# Nanobody substitutions against a DUF6455 protein

The target is a DUF6455 domain-containing protein from Xanthobacteraceae: MRVDTIDERLALFRQMMERAGLDPESTTISEEALMAAAQRCLGCRVGEECRTWLRDVPDHHPPAGFCRNVETFAAWVEQQVSEDLARREQAGSVGTGATGVA

The starting binder is a 123-residue nanobody (VHH): QLQLQESGPGLVKPSETLSLTCTVSGGSSRLILYAWGWIRQPPGKGLEWIGHIIFNETTNYNPSLENRVTISVDTSKNQFSLKLSSVTAADTAVYYCAREYKDIGHGSYEVVRGQGTLVTVSS

Modelled complex:
């Protein structure tokens, strides 16, 4: 019976985030939130399924349903999209609105 | 871009403790996401892995050094440190801090090193 080492599990965690289109280094994800998500992955029992999924699934795929972090990743993706839209609206406002123009 | 910078005394007396700090900045620099390690190269010799710390807490050390090595993290400063006790002239080397990354999909292993700092053990 094989048990993943911590570094192997963290590598899976990072790659699962990146596959969902998340930047693990994003400042909008707090250290506390990132640590909690990583801890869920460290306790996860489906490391082999995770590895298989990472081999087979292309970049920017929705978070895997089997992953303990599926809801967390989905929420972070929604947050990232919302912030992107806000930046676009602010950029459009800067280019057309009352607050300075670049 | 990831930047690793070693700092600490360049001269250490025999029997004392060598202490170095690595300051981590730039992209891919969050300490809890990677393994963070120390490597050294004695003059005219090959690279020797000293150890690493993972998830801010779990350490693995080179068995030849494990009795003398402590690696720790200061997340508030985004730094990790090496302490090597009871040094002798054999511990004279260029010391590098490093980020270690496994690419599970390709089975590869990546190490990004700092520029290195010479530590001389001499009376």
């Amino acid at each position: 019976m094989r048990v993943d080492t911590i570094d192997e599990r963290l590598a899976l965690f990072r790659q699962m985030m990146e596959r969902a289109g998340l930047d693990p280094e994003s400042t909008t994800i707090s250290e506390e939130a990132l640590m909690a998500a990583a801890q869920r992955c460290l306790g996860c029992r489906v490391g082999e399924e995770c590895r298989t999924w990472l081999r087979d699934v292309p970049d920017h795929h929705p978070p895997a349903g089997f992953c303990r972090n599926v809801e967390t990743f989905a929420a972070w993706v929604e947050q990232q999209v919302s912030e992107d839209l806000a930046r676009r609206e602010q950029a459009g406002s800067v280019g057309t609105g009352a607050t300075g123009v670049a | 871009q990831l930047q690793l910078q070693e700092s600490g005394p360049g001269l250490v007396k025999p029997s004392e403790t060598l202490s170095l700090t690595c300051t981590v900045s730039g992209g891919s620099s969050r300490l809890i996401l990677y393994a963070w390690g120390w490597i050294r190269q004695p003059p005219g010799k090959g690279l020797e892995w000293i150890g690493h710390i993972i998830f801010n807490e779990t350490t693995n050390y080179n068995p030849s050094l494990e009795n003398r090595v402590t690696i720790s993290v200061d997340t508030s400063k985004n730094q990790f440190s090496l302490k090597l006790s009871s040094v002798t002239a054999a511990d004279t080397a260029v010391y590098y801090c490093a980020r270690e990354y496994k690419d599970i999909g390709h089975g590869s292993y990546e190490v990004v090193r700092g520029q290195g700092t010479l530590v001389t053990v001499s009376s």

The target site spans two helical stretches, roughly I6 to Q15 and E31 to L42, and a loop around E25. It mixes hydrophobic side chains with acidic ones and the basic R14. Numbering runs sequentially along each chain and follows no antibody scheme.

All structures and binding effects here are computed predictions, not experimental measurements. Each round modifies the incumbent, the best design so far, and is compared with it.

## Round 1: I54D and I104V

Problem: What happens when I54D puts an acid in CDR2 and I104V shortens a CDR3 side chain?

Solution: Computed binding goes down, and the start remains the incumbent. Neither design is placed reliably on the target, so contacts cannot explain the loss.

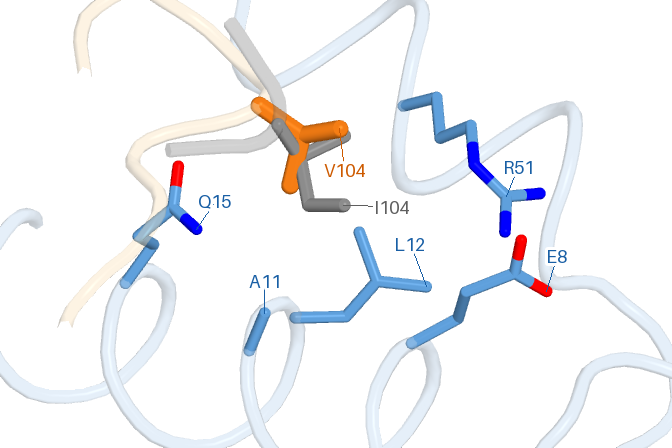
I104V is shown near target A11, L12 and Q15, with the old side chain gray, the new one orange and target residues blue. Dashes in these pictures mark polar contacts in a single prediction; the discussion ignores those that don't recur across predictions.

## Round 2: R30T and D103N

Problem: R30T removes a positive charge from CDR1, and D103N a negative one from CDR3. How does the pair rank?

Solution: It ranks lower and is dropped. The binding geometry stays uncertain, and the two effects cannot be separated.

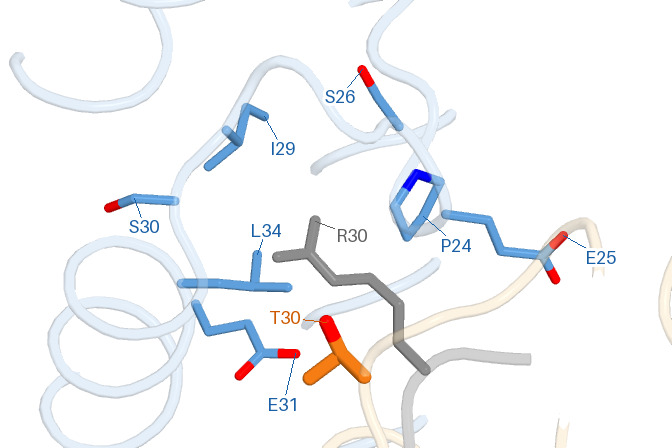
R30T is shown with target E25, E31 and L34.

## Round 3: L33R

Problem: What is the effect of L33R, which trades a hydrophobic CDR1 residue for a charged one?

Solution: The predicted effect is negative, so leucine stays. The position may prefer a nonpolar side chain, though neither design has a dependable pose to show why.

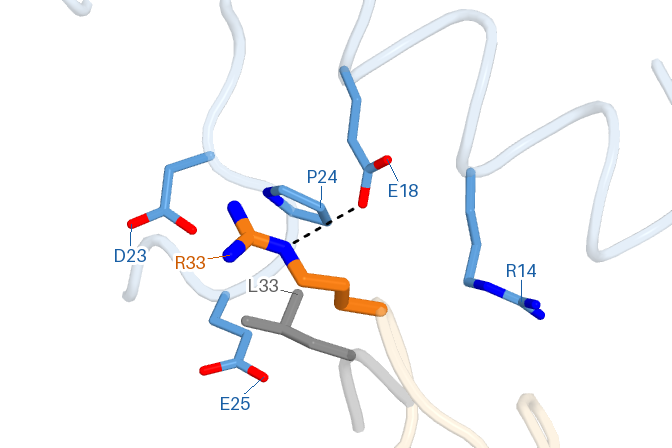
L33R is shown near target R14, P24 and E25, with the old binder laid onto the new pose.

## Round 4: I54K and F55M

Problem: In CDR2, I54K adds a positive charge and F55M replaces a ring with a flexible chain. Which way does computed binding move?

Solution: It goes down, and neither substitution is kept. With the complex unresolved, either could be responsible.

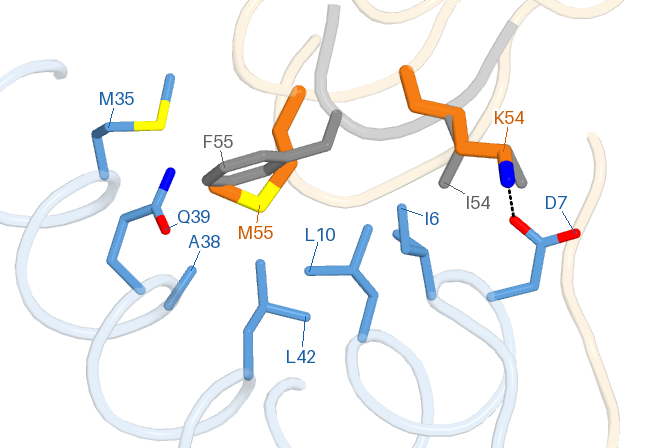
I54K and F55M appear with target I6, D7, M35 and L42.

## Round 5: Y101W

Problem: Does Y101W, which enlarges an aromatic residue in CDR3, change the ranking?

Solution: The variant ranks about the same, and tyrosine stays. The larger ring leaves the binder's placement in doubt.

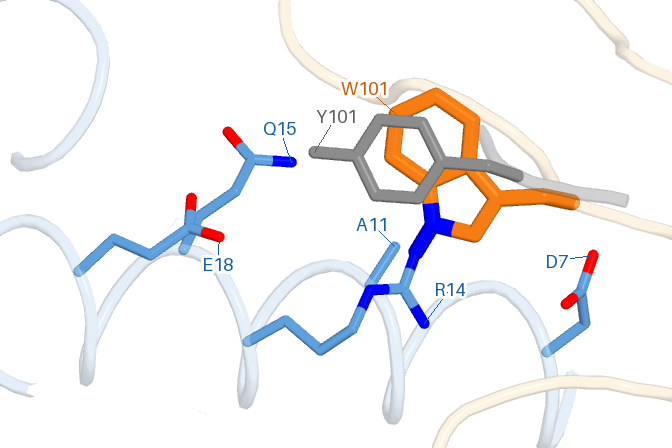
Y101W is shown near target A11, R14 and Q15.

## Round 6: I104W

Problem: What follows when I104W puts a bulky indole in CDR3?

Solution: Computed binding is essentially unchanged, so the incumbent stands. No trustworthy interface emerges with either side chain.

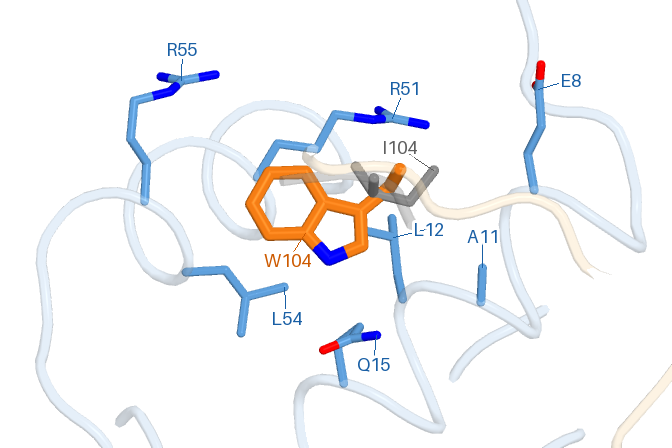
I104W appears beside target E8, L12, Q15 and R51.

## Round 7: Y101F

Problem: Y101F removes a hydroxyl from CDR3 but keeps the ring. What is the predicted effect?

Solution: It is roughly neutral, and the substitution is not adopted. Three aromatic residues rank alike here, although without a settled pose this says little about their contacts.

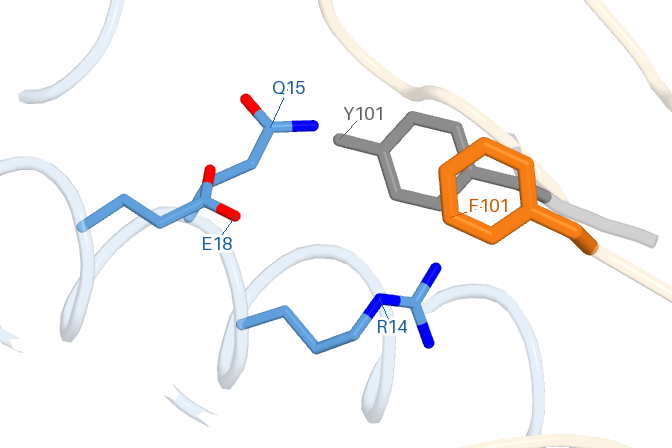
Y101F is shown with target R14, Q15 and E18.

## Round 8: R30M

Problem: How does the design fare when R30M keeps a long CDR1 side chain but removes its charge?

Solution: It ranks lower, and arginine stays. Both variants lacking binder R30 lose ground, suggesting that its charge or hydrogen bonding matters, but their poses are too uncertain to confirm this.

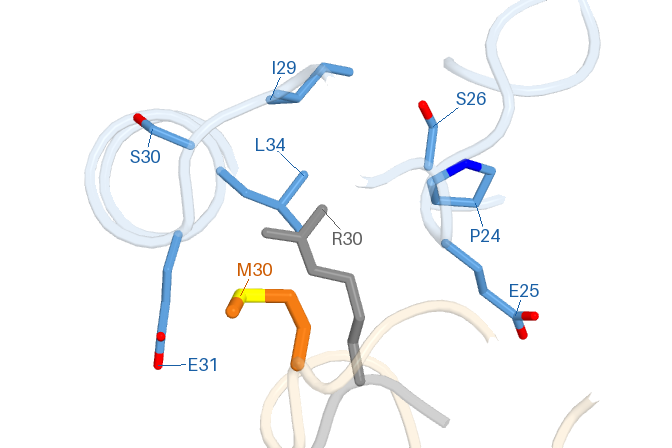
R30M appears near target E25, S26, I29 and E31.

## Round 9: H52Y and N56D

Problem: What do a larger ring from H52Y and an acid from N56D do together in CDR2?

Solution: Computed binding holds about level, and neither is carried forward. The geometry remains unclear, and two neutral effects cannot be told from two that cancel.

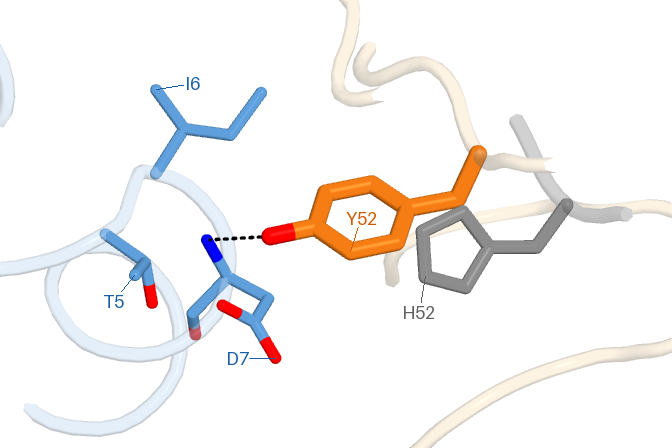
H52Y is shown beside target T5, I6 and D7.

## Round 10: I54Y

Problem: I54Y replaces a branched CDR2 side chain with a hydroxyl-bearing ring. Where does it rank?

Solution: It ranks higher and becomes the incumbent. The binder now has a credible pose, in which its Y54 lies against target I6, D7 and L10 and hydrogen-bonds to D7. Tyrosine plausibly suits this patch because it can both cover nonpolar helix surface and donate a hydrogen bond to the acid.

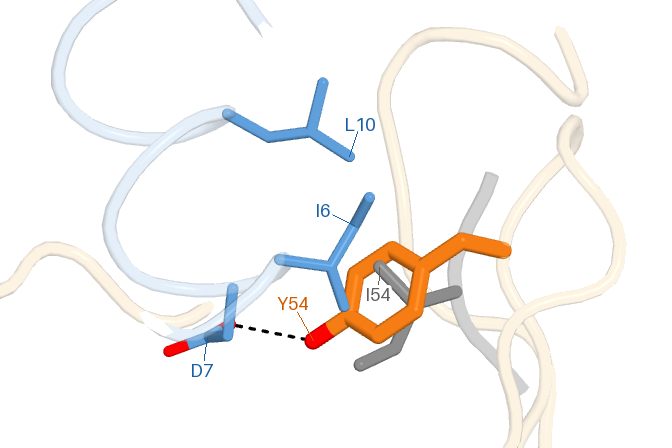
I54Y is shown with target I6, D7 and L10.

## Round 11: I32F

Problem: What happens when I32F brings an aromatic ring into CDR1?

Solution: Computed binding goes down sharply, so isoleucine stays. Binder I32 rests against target E31 and M35, whereas the variant has no reliable placement. A rigid ring may be too bulky for this part of the helix.

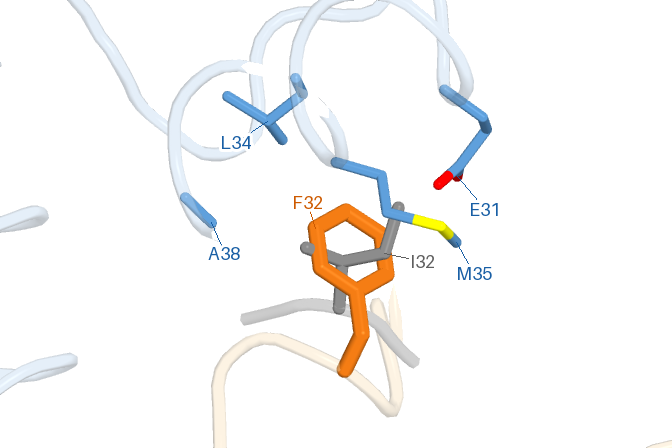
I32F appears with target E31, L34 and M35.

## Round 12: N56V and I104H

Problem: N56V makes a CDR2 position nonpolar, while I104H makes a CDR3 position more polar. What is their joint effect?

Solution: The predicted effect is strongly negative, and both are discarded. In the incumbent, N56 touches target L42, and I104 touches target E8 and A11. The variant loses its well-defined pose, and either substitution or both could be the cause.

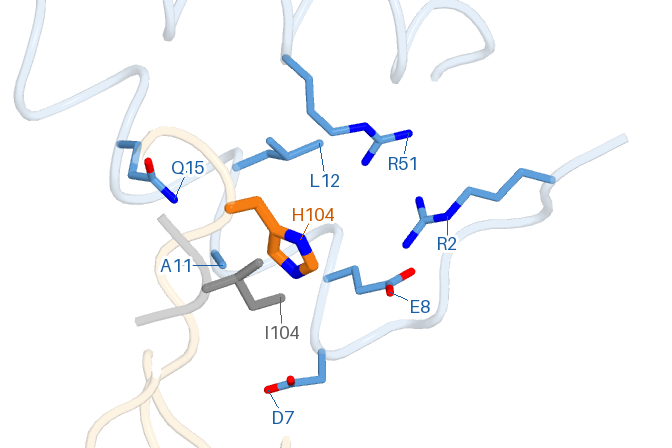
I104H is shown near target E8, A11, L12 and Q15.

## Round 13: T58G

Problem: How does T58G, which removes a CDR2 side chain, compare with the incumbent?

Solution: It ranks lower and is set aside. Binder T58 leans on target I6, and with glycine the pose becomes doubtful. Losing that contact or loosening the backbone could account for the drop.

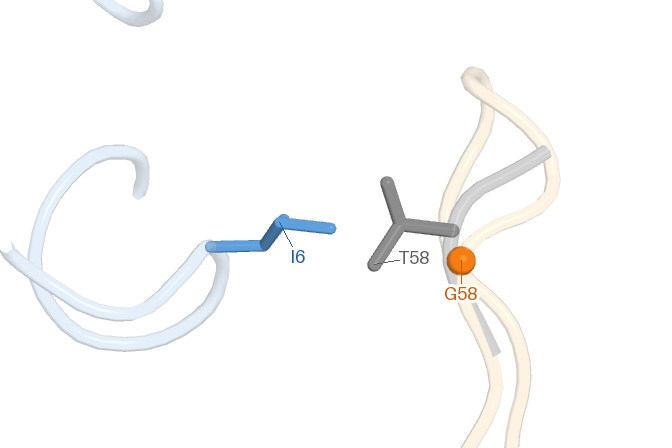
T58G is shown beside target I6.

## Round 14: Y54L

Problem: What does Y54L, an aromatic-to-aliphatic exchange in CDR2, do?

Solution: Computed binding goes down, and tyrosine stays. Leucine cannot reproduce the hydrogen bond to target D7, and the fit against target I6 and L10 is no longer dependable. Since isoleucine also trails tyrosine, hydrophobicity alone seems insufficient here.

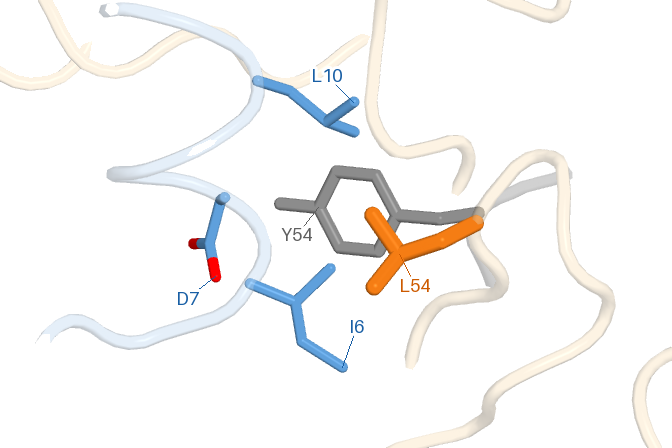
Y54L appears with target I6, D7 and L10.

## Round 15: F55T

Problem: F55T swaps a CDR2 ring for a small polar residue. What is the predicted effect?

Solution: It is negative, so phenylalanine is retained. Binder F55 covers target L10, M35, A38, Q39 and L42, a mostly nonpolar patch across both helical stretches. Threonine is probably too small to span it, and the variant's placement is uncertain.

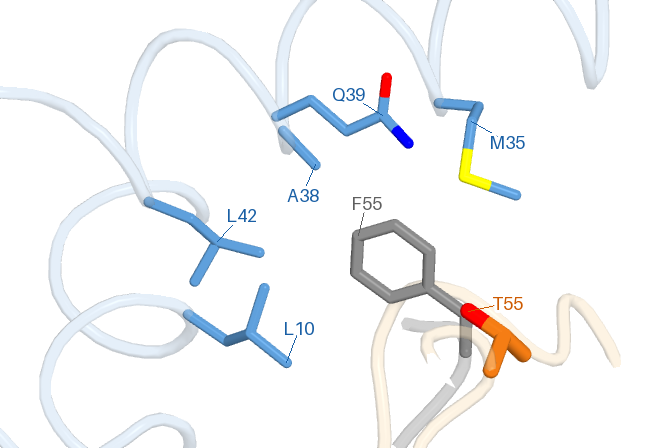
F55T is shown with target L10, M35, A38, Q39 and L42.

## Round 16: I32M

Problem: Where does I32M, with its longer, unbranched CDR1 side chain, rank?

Solution: It ranks lower, leaving the incumbent in place. Methionine still meets target M35 but shifts from target E31 to L34, and binder Y34 loses its packing against target E25. Together with I32F, this suggests that compact isoleucine fits the space better.

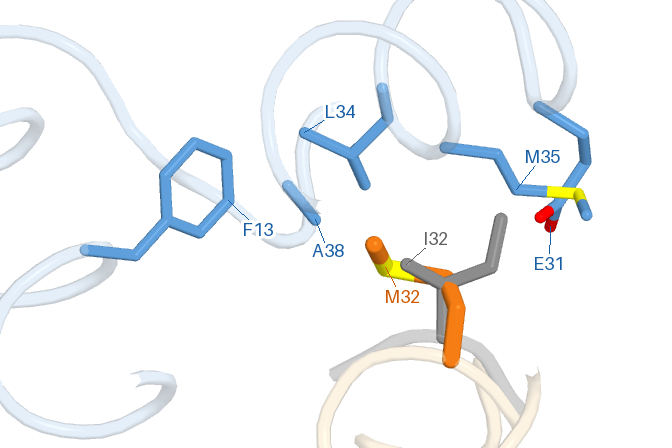
I32M appears near target E31, L34 and M35.

## Round 17: S28K

Problem: What follows when S28K replaces a small CDR1 residue with a long, positive one?

Solution: Computed binding goes up markedly, and S28K joins I54Y in the incumbent. Serine only grazes target E25, while lysine lies against it. Opposite charges may help, although no salt bridge is seen. Binder I104 also leaves target E8 and gains target L12 and Q15, so the benefit may extend beyond CDR1.

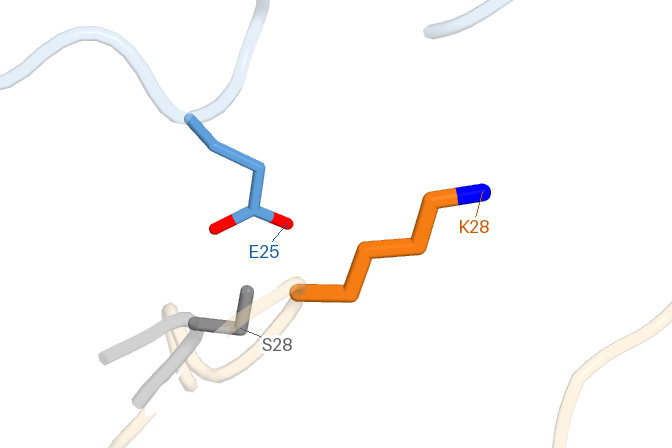
S28K is shown beside target E25.

## Round 18: K102Y and G105S

Problem: In CDR3, K102Y exchanges a charge for a ring and G105S adds a small polar side chain. How does the pair fare?

Solution: The predicted effect is positive, and both are kept. Binder K102 forms a salt bridge with target E8. Tyrosine gives this up to lie against target D7 and E8, while preserving the backbone hydrogen bond to target R14. Binder S105 hydrogen-bonds to target Q15, where glycine has no lasting contact. Neither substitution is tested alone, so the gain belongs to the pair.

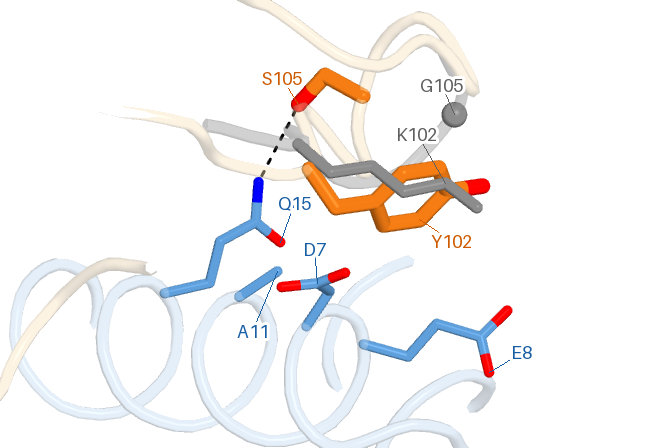
K102Y and G105S appear with target D7, E8, A11 and Q15.

## The design with S28K, I54Y, K102Y and G105S

The best design overall ranks far higher than the start and has a confidently predicted interface.

Its sequence is: QLQLQESGPGLVKPSETLSLTCTVSGGKSRLILYAWGWIRQPPGKGLEWIGHIYFNETTNYNPSLENRVTISVDTSKNQFSLKLSSVTAADTAVYYCAREYYDISHGSYEVVRGQGTLVTVSS

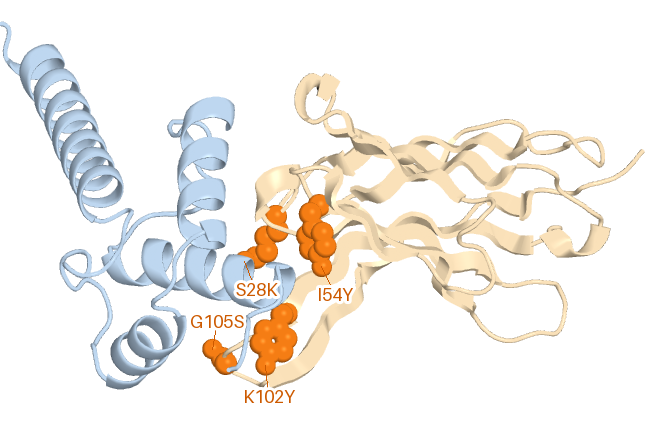
The whole final complex is shown with the target pale blue, the binder pale orange and the side chains that differ from the start as orange spheres.

## What this target wants from a binder

In CDR1, the predictions favor positive side chains near the target's acids, alongside aliphatic ones for its nonpolar surface. Binder K28 meets target E25, while binder R30 forms a salt bridge with target E31 and hydrogen-bonds to the backbone of target S26 and I29. Binder I32 fits against target E31, L34 and M35, and binder L33 against a patch including target F13, P24 and L34.

In CDR2, they favor aromatic residues: tyrosine at 54 to cover target I6 and hydrogen-bond to D7, and phenylalanine at 55 for the target helix from M35 to L42. Binder T58 adds contact with target I6.

In CDR3, they favor Y102 and S105 together, with I104 between them against target A11, L12 and Q15. Binder Y101 touches target R14, and binder Y109 hydrogen-bonds to target D7.

The predictions argue against removing the arginine at binder position 30, or placing phenylalanine or methionine at 32, arginine at 33, an aliphatic residue at 54, threonine at 55 or glycine at 58. They also strongly disfavor N56V combined with I104H.